The target is a DUF2147 domain-containing protein from Hyphomicrobiales.

Target sequence: MHRLAIFAVIAAFIMQATPSWAAGRDPWVGEYGINCPKAQCRIEITHTRGKNYHLRFVAADRMNAAKVLCKADIPMVRGRLEFTPSEQYDDGLSGSYKSDPLVWAIRTVVDGSIQFFVNNTKCGRFNMMGEYAPIGD

Starting nanobody, numbered sequentially along the chain: QVKLQESGGGLVQPGGSLRLSCASSVPISDLAITGWYRQAPGKQRELVAGILYSGITNYADSVKGRFTISRDDAKNTVFLQMNSLTTEDTAVYYCNAVRLKRRKLDKYWGQGTQVTVSS

Predicted starting complex, target first:
Amino acid sequence: MHRLAIFAVIAAFIMQATPSWAAGRDPWVGEYGINCPKAQCRIEITHTRGKNYHLRFVAADRMNAAKVLCKADIPMVRGRLEFTPSEQYDDGLSGSYKSDPLVWAIRTVVDGSIQFFVNNTKCGRFNMMGEYAPIGD
Amino acid sequence: QVKLQESGGGLVQPGGSLRLSCASSVPISDLAITGWYRQAPGKQRELVAGILYSGITNYADSVKGRFTISRDDAKNTVFLQMNSLTTEDTAVYYCNAVRLKRRKLDKYWGQGTQVTVSS
């Protein structure tokens, strides 16, 4: 009985003091922002399981982030991207969305920015393609 | 810079078949995505089929099982085999290509080929 209660308290302390090296384990997971006309736009990348990720694009009102103007939810798979024999990347995300057979993301190691590629599909009036910068935690 | 030329359109009876071709002025091994879109009168242009350099394909629900996209790198040509055609397939069909080079994405369109399915 007492050992289970001690475990619960220890777990709370462990969660509070998680080392920074454990927190940096997945460089893809996070929020990323881009300037977009008359709105605030971002992508949110989460890990689901194994190589499976989820990318959510959100365009929100410039003055009210709770007022969502458009969102798109895109399941993504992490792995090597082979676009052509001369354009290959060792680590990226890929998926499909509506009229686009290939949607992809490439991460820039230096600054953690995300280059997000969408061929023809918009979210409402918003072009989702672009370079997104990390938003703080 | 990339020129796309469609051919193989025409008039066909319902239940018939057609094969569309899209010739590229550059090696199609340089094109990350190639595909076919169509536009019927008074409608928006819509995806029919796409093929990645890797060979992965994607189809609109309305054509799955009837249409097949393929590519022949030696001929610099992408094909759309259209079987079991219906009047709903009547449209102008456009070839589309996406070139990705040094992280820059460029898109190209052909001028279109008419497909008419009528009895």

Every structure and effect here is computed, and none has been confirmed by experiment.

## L100K

The binder's L100, in CDR3, rests against target F83 and W104. L100K: keep or toss, going by predicted binding?

Result: Either. Predicted binding is about the same, and the starting design remains the baseline. The lysine adds a salt bridge to target E87 and hydrogen bonds to Y89 and Q115. However, binder R103 loses its hold on those last two residues, which may cancel the gain.

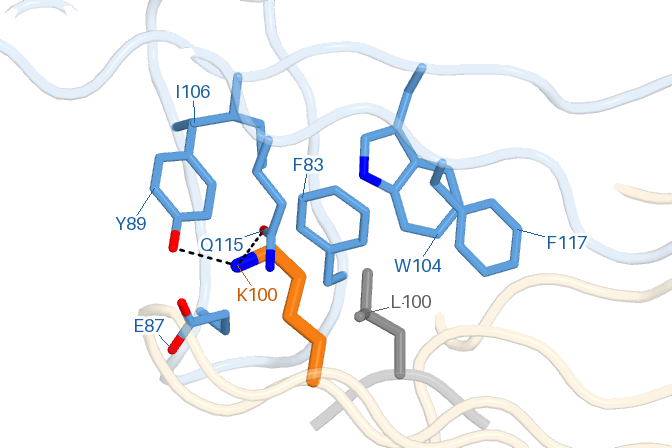
L100K near target F83, E87, Y89 and W104, with the old side chain gray, the new one orange and the target blue. In every panel, a dashed line is a polar contact in that particular model; the text follows the consensus of the predictions, so the two can differ.

## Y53G+L105Y

Binder Y53, in CDR2, lies against target F83, T84 and P85, while L105, in CDR3, touches W104 and F117. Is Y53G+L105Y predicted to bind more strongly or more weakly than the baseline?

Result: More weakly. The mutant has no reliable modelled pose, and the two changes cannot be judged separately.

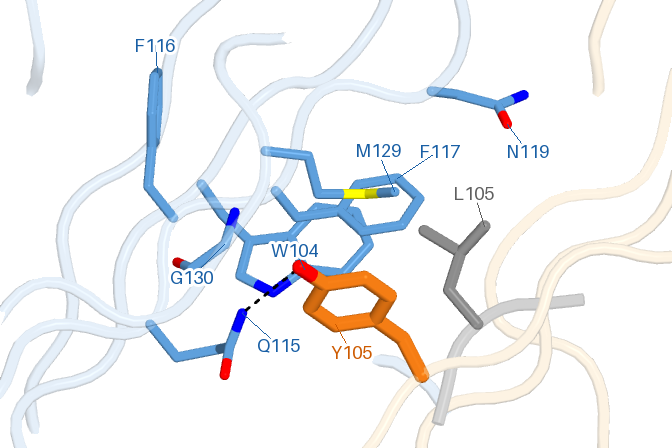
L105Y near target W104, Q115 and F117.

## Y53L

Does Y53L alone, replacing the ring that covers target F83, T84 and P85, hurt predicted binding?

Result: Yes, it hurts. The binder again cannot be placed with confidence. Leucine is hydrophobic but may be a poor substitute for a flat ring against phenylalanine and proline.

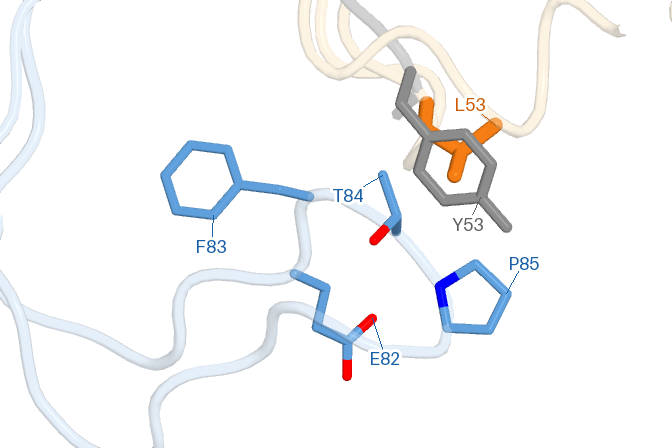
Y53L beside target F83, T84 and P85.

## G50L

Binder G50, in CDR2, only grazes target P101. Does G50L bring about stronger predicted binding?

Result: No, it matches the baseline, which stays. Leucine makes fuller contact with P101, but the binder's hydrogen bonds to target S99 and Q115 disappear as other contacts form, suggesting an even trade.

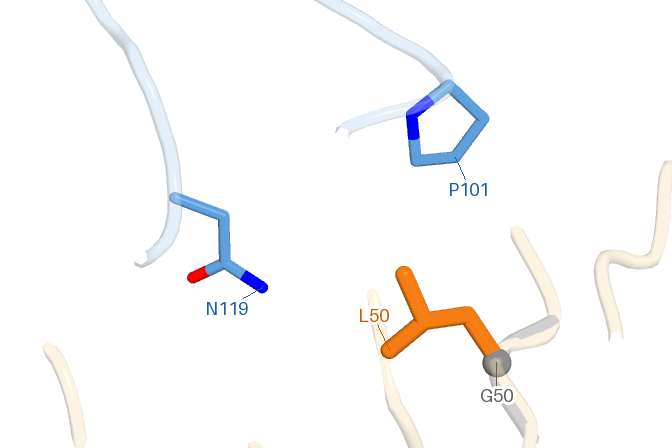
G50L near target P101 and N119, with the old binder laid onto the new pose.

## D30S+R103V

Binder D30, in CDR1, brushes target T84. R103, in CDR3, leans on target Y89 and Q115 and hydrogen-bonds to the latter. D30S+R103V: keep or toss?

Result: Toss; predicted binding worsens. With no trustworthy pose, contacts cannot explain the drop, and neither change can be singled out.

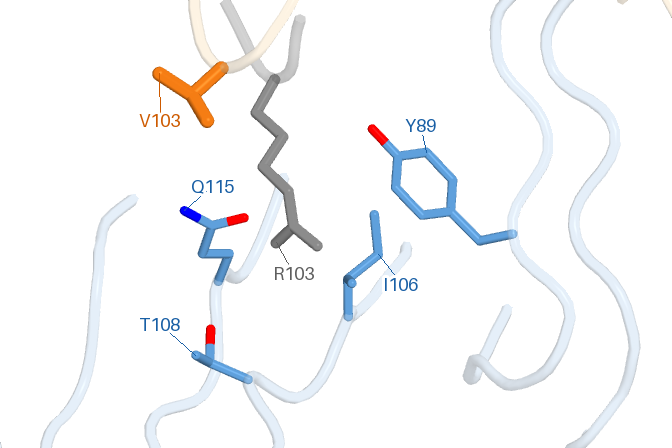
R103V near target Y89 and Q115, with the mutant laid onto the earlier design's pose.

## L31I

Binder L31, in CDR1, sits at the fringe of target F83 and T84. Is L31I expected to be a stronger or weaker binder?

Result: Neither, so the baseline stands. Isoleucine is just as marginal, probably leaving its shape little to influence.

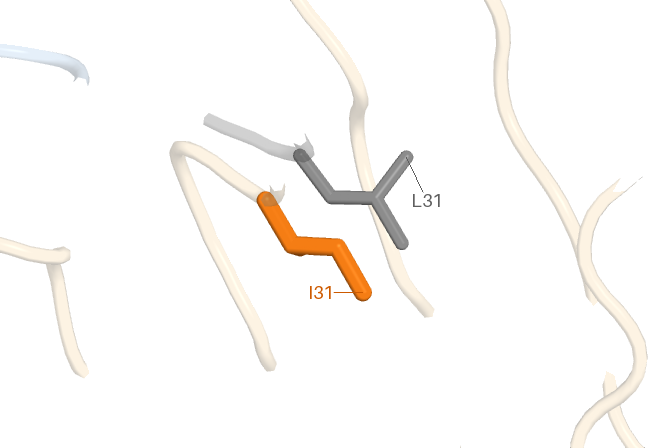
L31I, with no target residue close enough to be drawn.

## N58S+L105F

Binder N58, in CDR2, meets target P101, and L105 sits on target W104 and F117. Does N58S+L105F hurt predicted binding?

Result: No, it helps, and the mutant becomes the baseline. F105 keeps the leucine's partners and also reaches target F83, I106 and Q115, while S58 nearly lets go of P101. A ring filling this largely hydrophobic patch is a plausible explanation, though the changes are not tested apart.

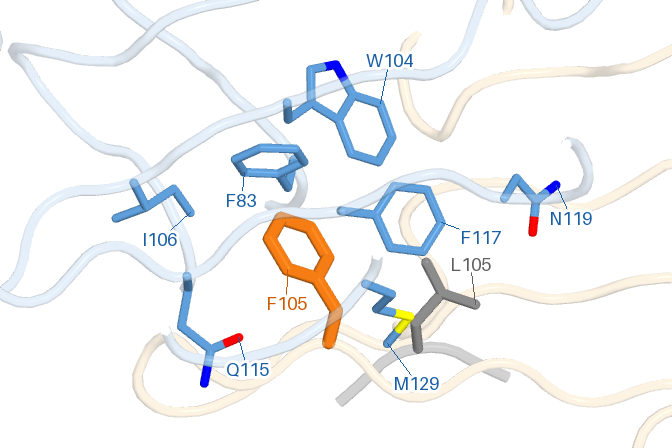
L105F among target F83, W104, I106, Q115 and F117.

## R103G

In this baseline, binder R103 lies along target Y89 and I106, and its backbone hydrogen-bonds to Y89. Does R103G bring about stronger predicted binding?

Result: Yes, and it is carried forward. The backbone bond survives without the side chain. Glycine may let the loop bend more comfortably, an option valine would not offer, but the contacts alone do not explain the gain.

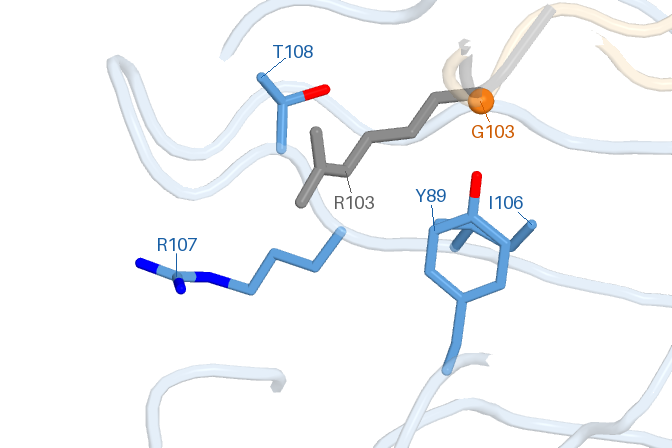
R103G beside target Y89 and I106.

## Y53L on the current baseline

Binder Y53 still covers target F83, T84 and P85. With CDR3 now altered, is Y53L one to keep or toss?

Result: Toss; predicted binding falls sharply and the pose is uncertain. A loss in both backgrounds suggests that the tyrosine helps anchor the binder.

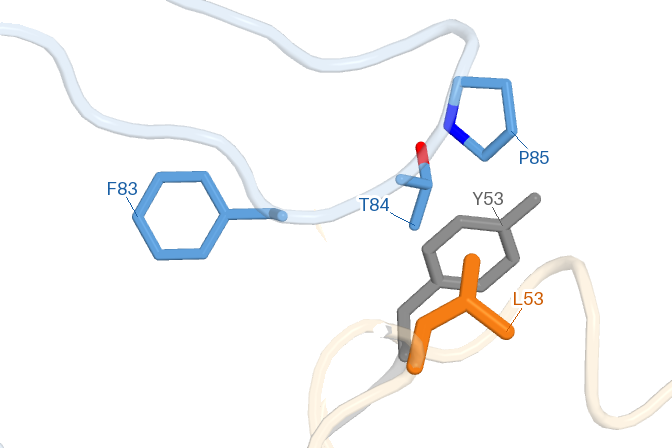
Y53L next to target F83, T84 and P85.

## V98T

Binder V98, in CDR3, contacts target F117. Is V98T modelled as stronger or weaker than the baseline?

Result: About on par, and valine stays. The similarly shaped threonine keeps the F117 contact. Some framework contacts with target N119 and N120 drop away at no evident cost.

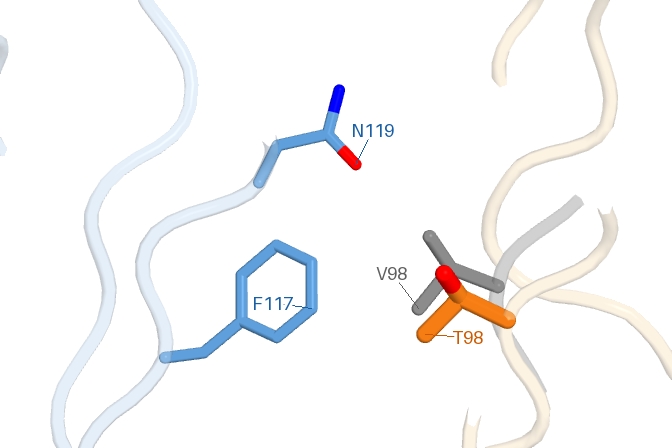
V98T near target F117 and N119.

## F105W

Binder F105 nestles among target F83, W104, I106, Q115 and F117. Does F105W hurt predicted binding?

Result: Yes, badly. Tryptophan loses F83 and Q115, and binder R45 loses its hydrogen bonds to target N120. The larger ring system probably cannot settle where phenylalanine does.

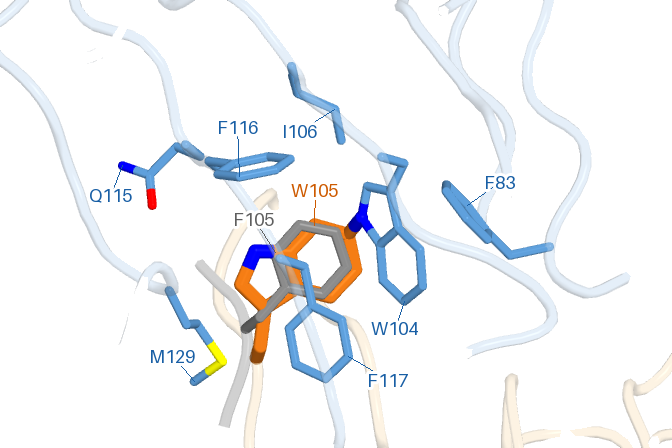
F105W amid target F83, W104, I106, Q115 and F117.

## L100V

Binder L100 now touches target F83, E87 and I106. Does L100V bring about stronger predicted binding?

Result: Yes, giving a new baseline. Valine retains F83 and E87 and gives up I106, so added contact is not the reason. A compact side chain may simply fit this spot more easily than leucine or lysine.

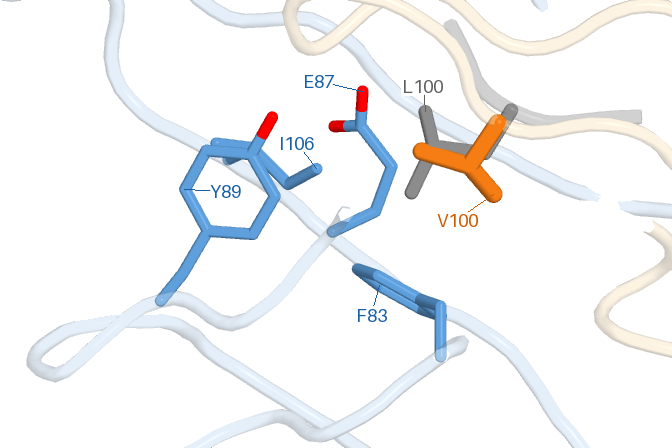
L100V near target F83, E87 and I106.

## A32D

Binder A32, in CDR1, presses against target F83. A32D: keep or toss?

Result: Toss; binding is predicted to weaken. Aspartate gains a hydrogen bond to the backbone of target T84, but binder I33 and L52 lose touch with target F117 and L102, respectively. Shielding a negative charge from water beside F83 may cost more than the bond returns.

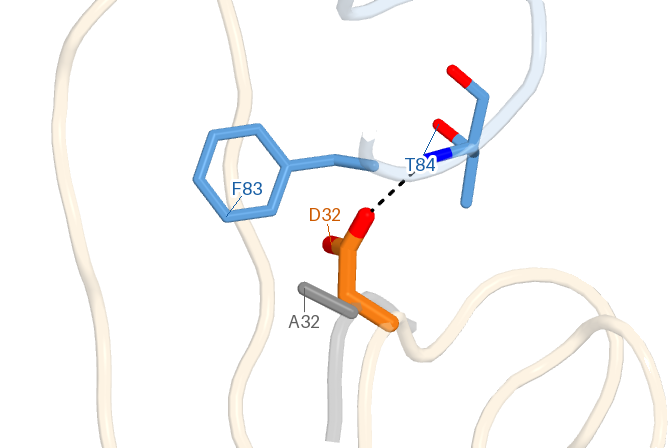
A32D beside target F83 and T84.

## V100L+F105L

Binder V100 touches target F83 and E87, and F105 spans the patch around W104 and F117. Is V100L+F105L, which restores both starting leucines, predicted to be stronger or weaker?

Result: Much weaker. L105 picks up target M129 but loses F83, I106 and Q115, while L100 trades E87 for W104. Valine is already favored at 100 on its own, so the size of the drop only hints that F105 matters too.

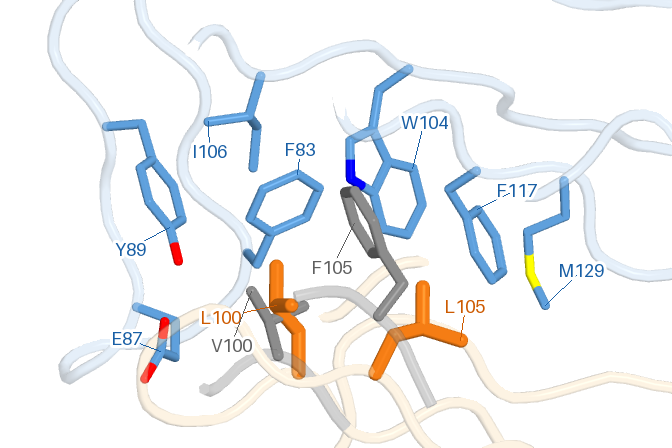
V100L+F105L near target F83, E87, W104, I106 and F117.

## S29T+F105W

Binder S29, in CDR1, skims target T84 and P85, while F105 occupies its patch between F83 and F117. Does S29T+F105W hurt predicted binding?

Result: Yes, severely. T29 remains peripheral, and W105 misses target F83 and I106. Since F105W alone also causes a large drop, it is the likely culprit.

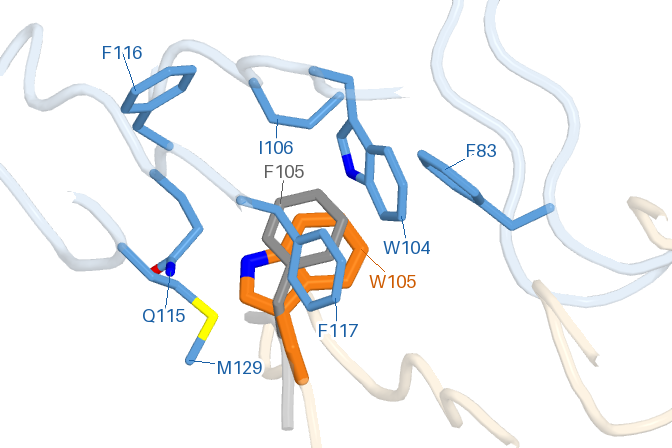
F105W near target F83, W104, I106 and F117.

## D30N

Binder D30 hardly reaches target T84. Does D30N bring about stronger predicted binding?

Result: No, it is level with the baseline and is not kept. Asparagine makes the same faint contact, so the charge appears unimportant here.

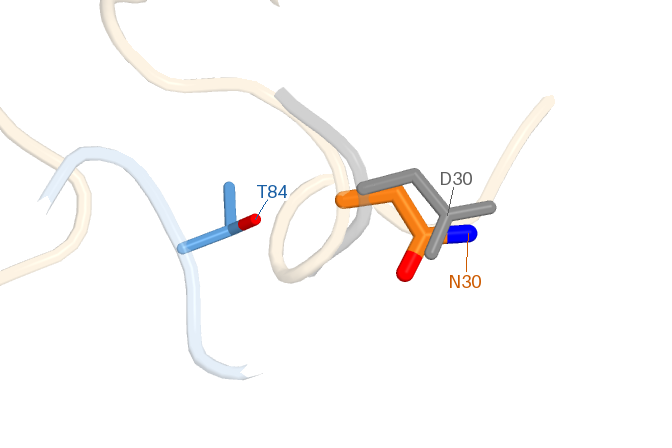
D30N near target T84.

## I33S

Binder I33, in CDR1, rests on target W104 and F117 in this baseline. I33S: keep or toss?

Result: Keep; predicted binding improves. Serine touches target L102 instead, and binder L52 loses its contact there. Framework residues Y37 and W109 gain contact with target D100 and N120, respectively. The smaller side chain may let the framework settle closer.

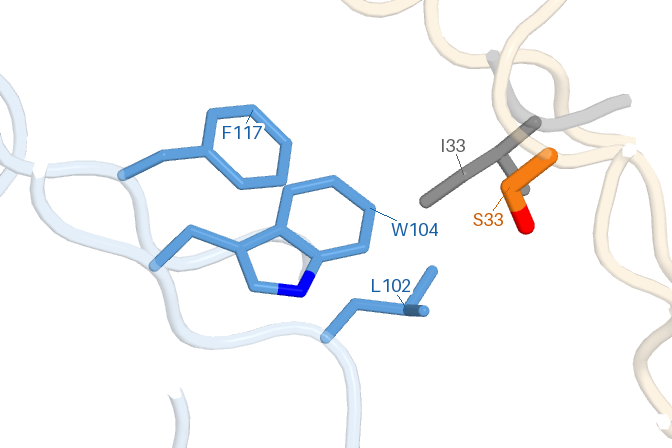
I33S near target L102, W104 and F117.

## What this target favors

The best design is I33S+N58S+L100V+R103G+L105F. It has a confidently modelled interface and is predicted to bind far better than the start.

Final sequence: QVKLQESGGGLVQPGGSLRLSCASSVPISDLASTGWYRQAPGKQRELVAGILYSGITSYADSVKGRFTISRDDAKNTVFLQMNSLTTEDTAVYYCNAVRVKRGKFDKYWGQGTQVTVSS

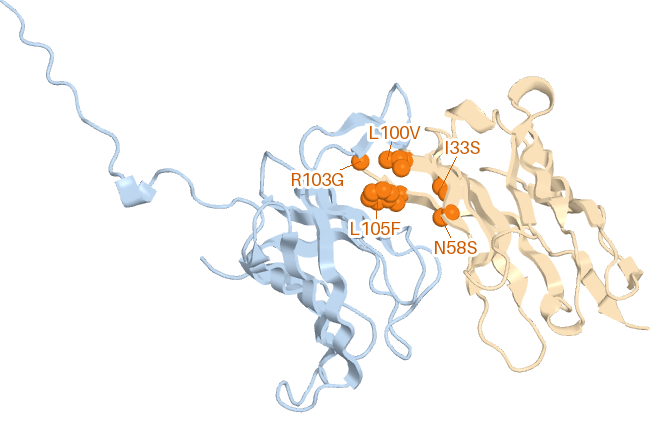
The final complex, with the target pale blue, the binder pale orange and side chains that differ from the start as orange spheres.

The predictions favor aromatic rings at two binder positions: tyrosine at 53, against target F83, T84 and P85, and phenylalanine at 105, on the strand surface formed by F83, W104, I106, Q115 and F117. Around them, they favor small residues: alanine at 32, serine at 33, valine at 100 and glycine at 103.

Polar contacts complete the modelled interface. The backbone of binder R102 and G103 hydrogen-bonds to target E87 and Y89, while binder Y37, R45, N96 and K107 bond to the target loop at N119 and N120. The roles of those last four are not tested directly.

The changes tried alone at binder 30, 31, 50 and 98 make little predicted difference. The predictions argue against leucine at 53, tryptophan at 105 and aspartate at 32, and suggest that an extra salt bridge or hydrogen bond offers little here when neighboring contacts are lost.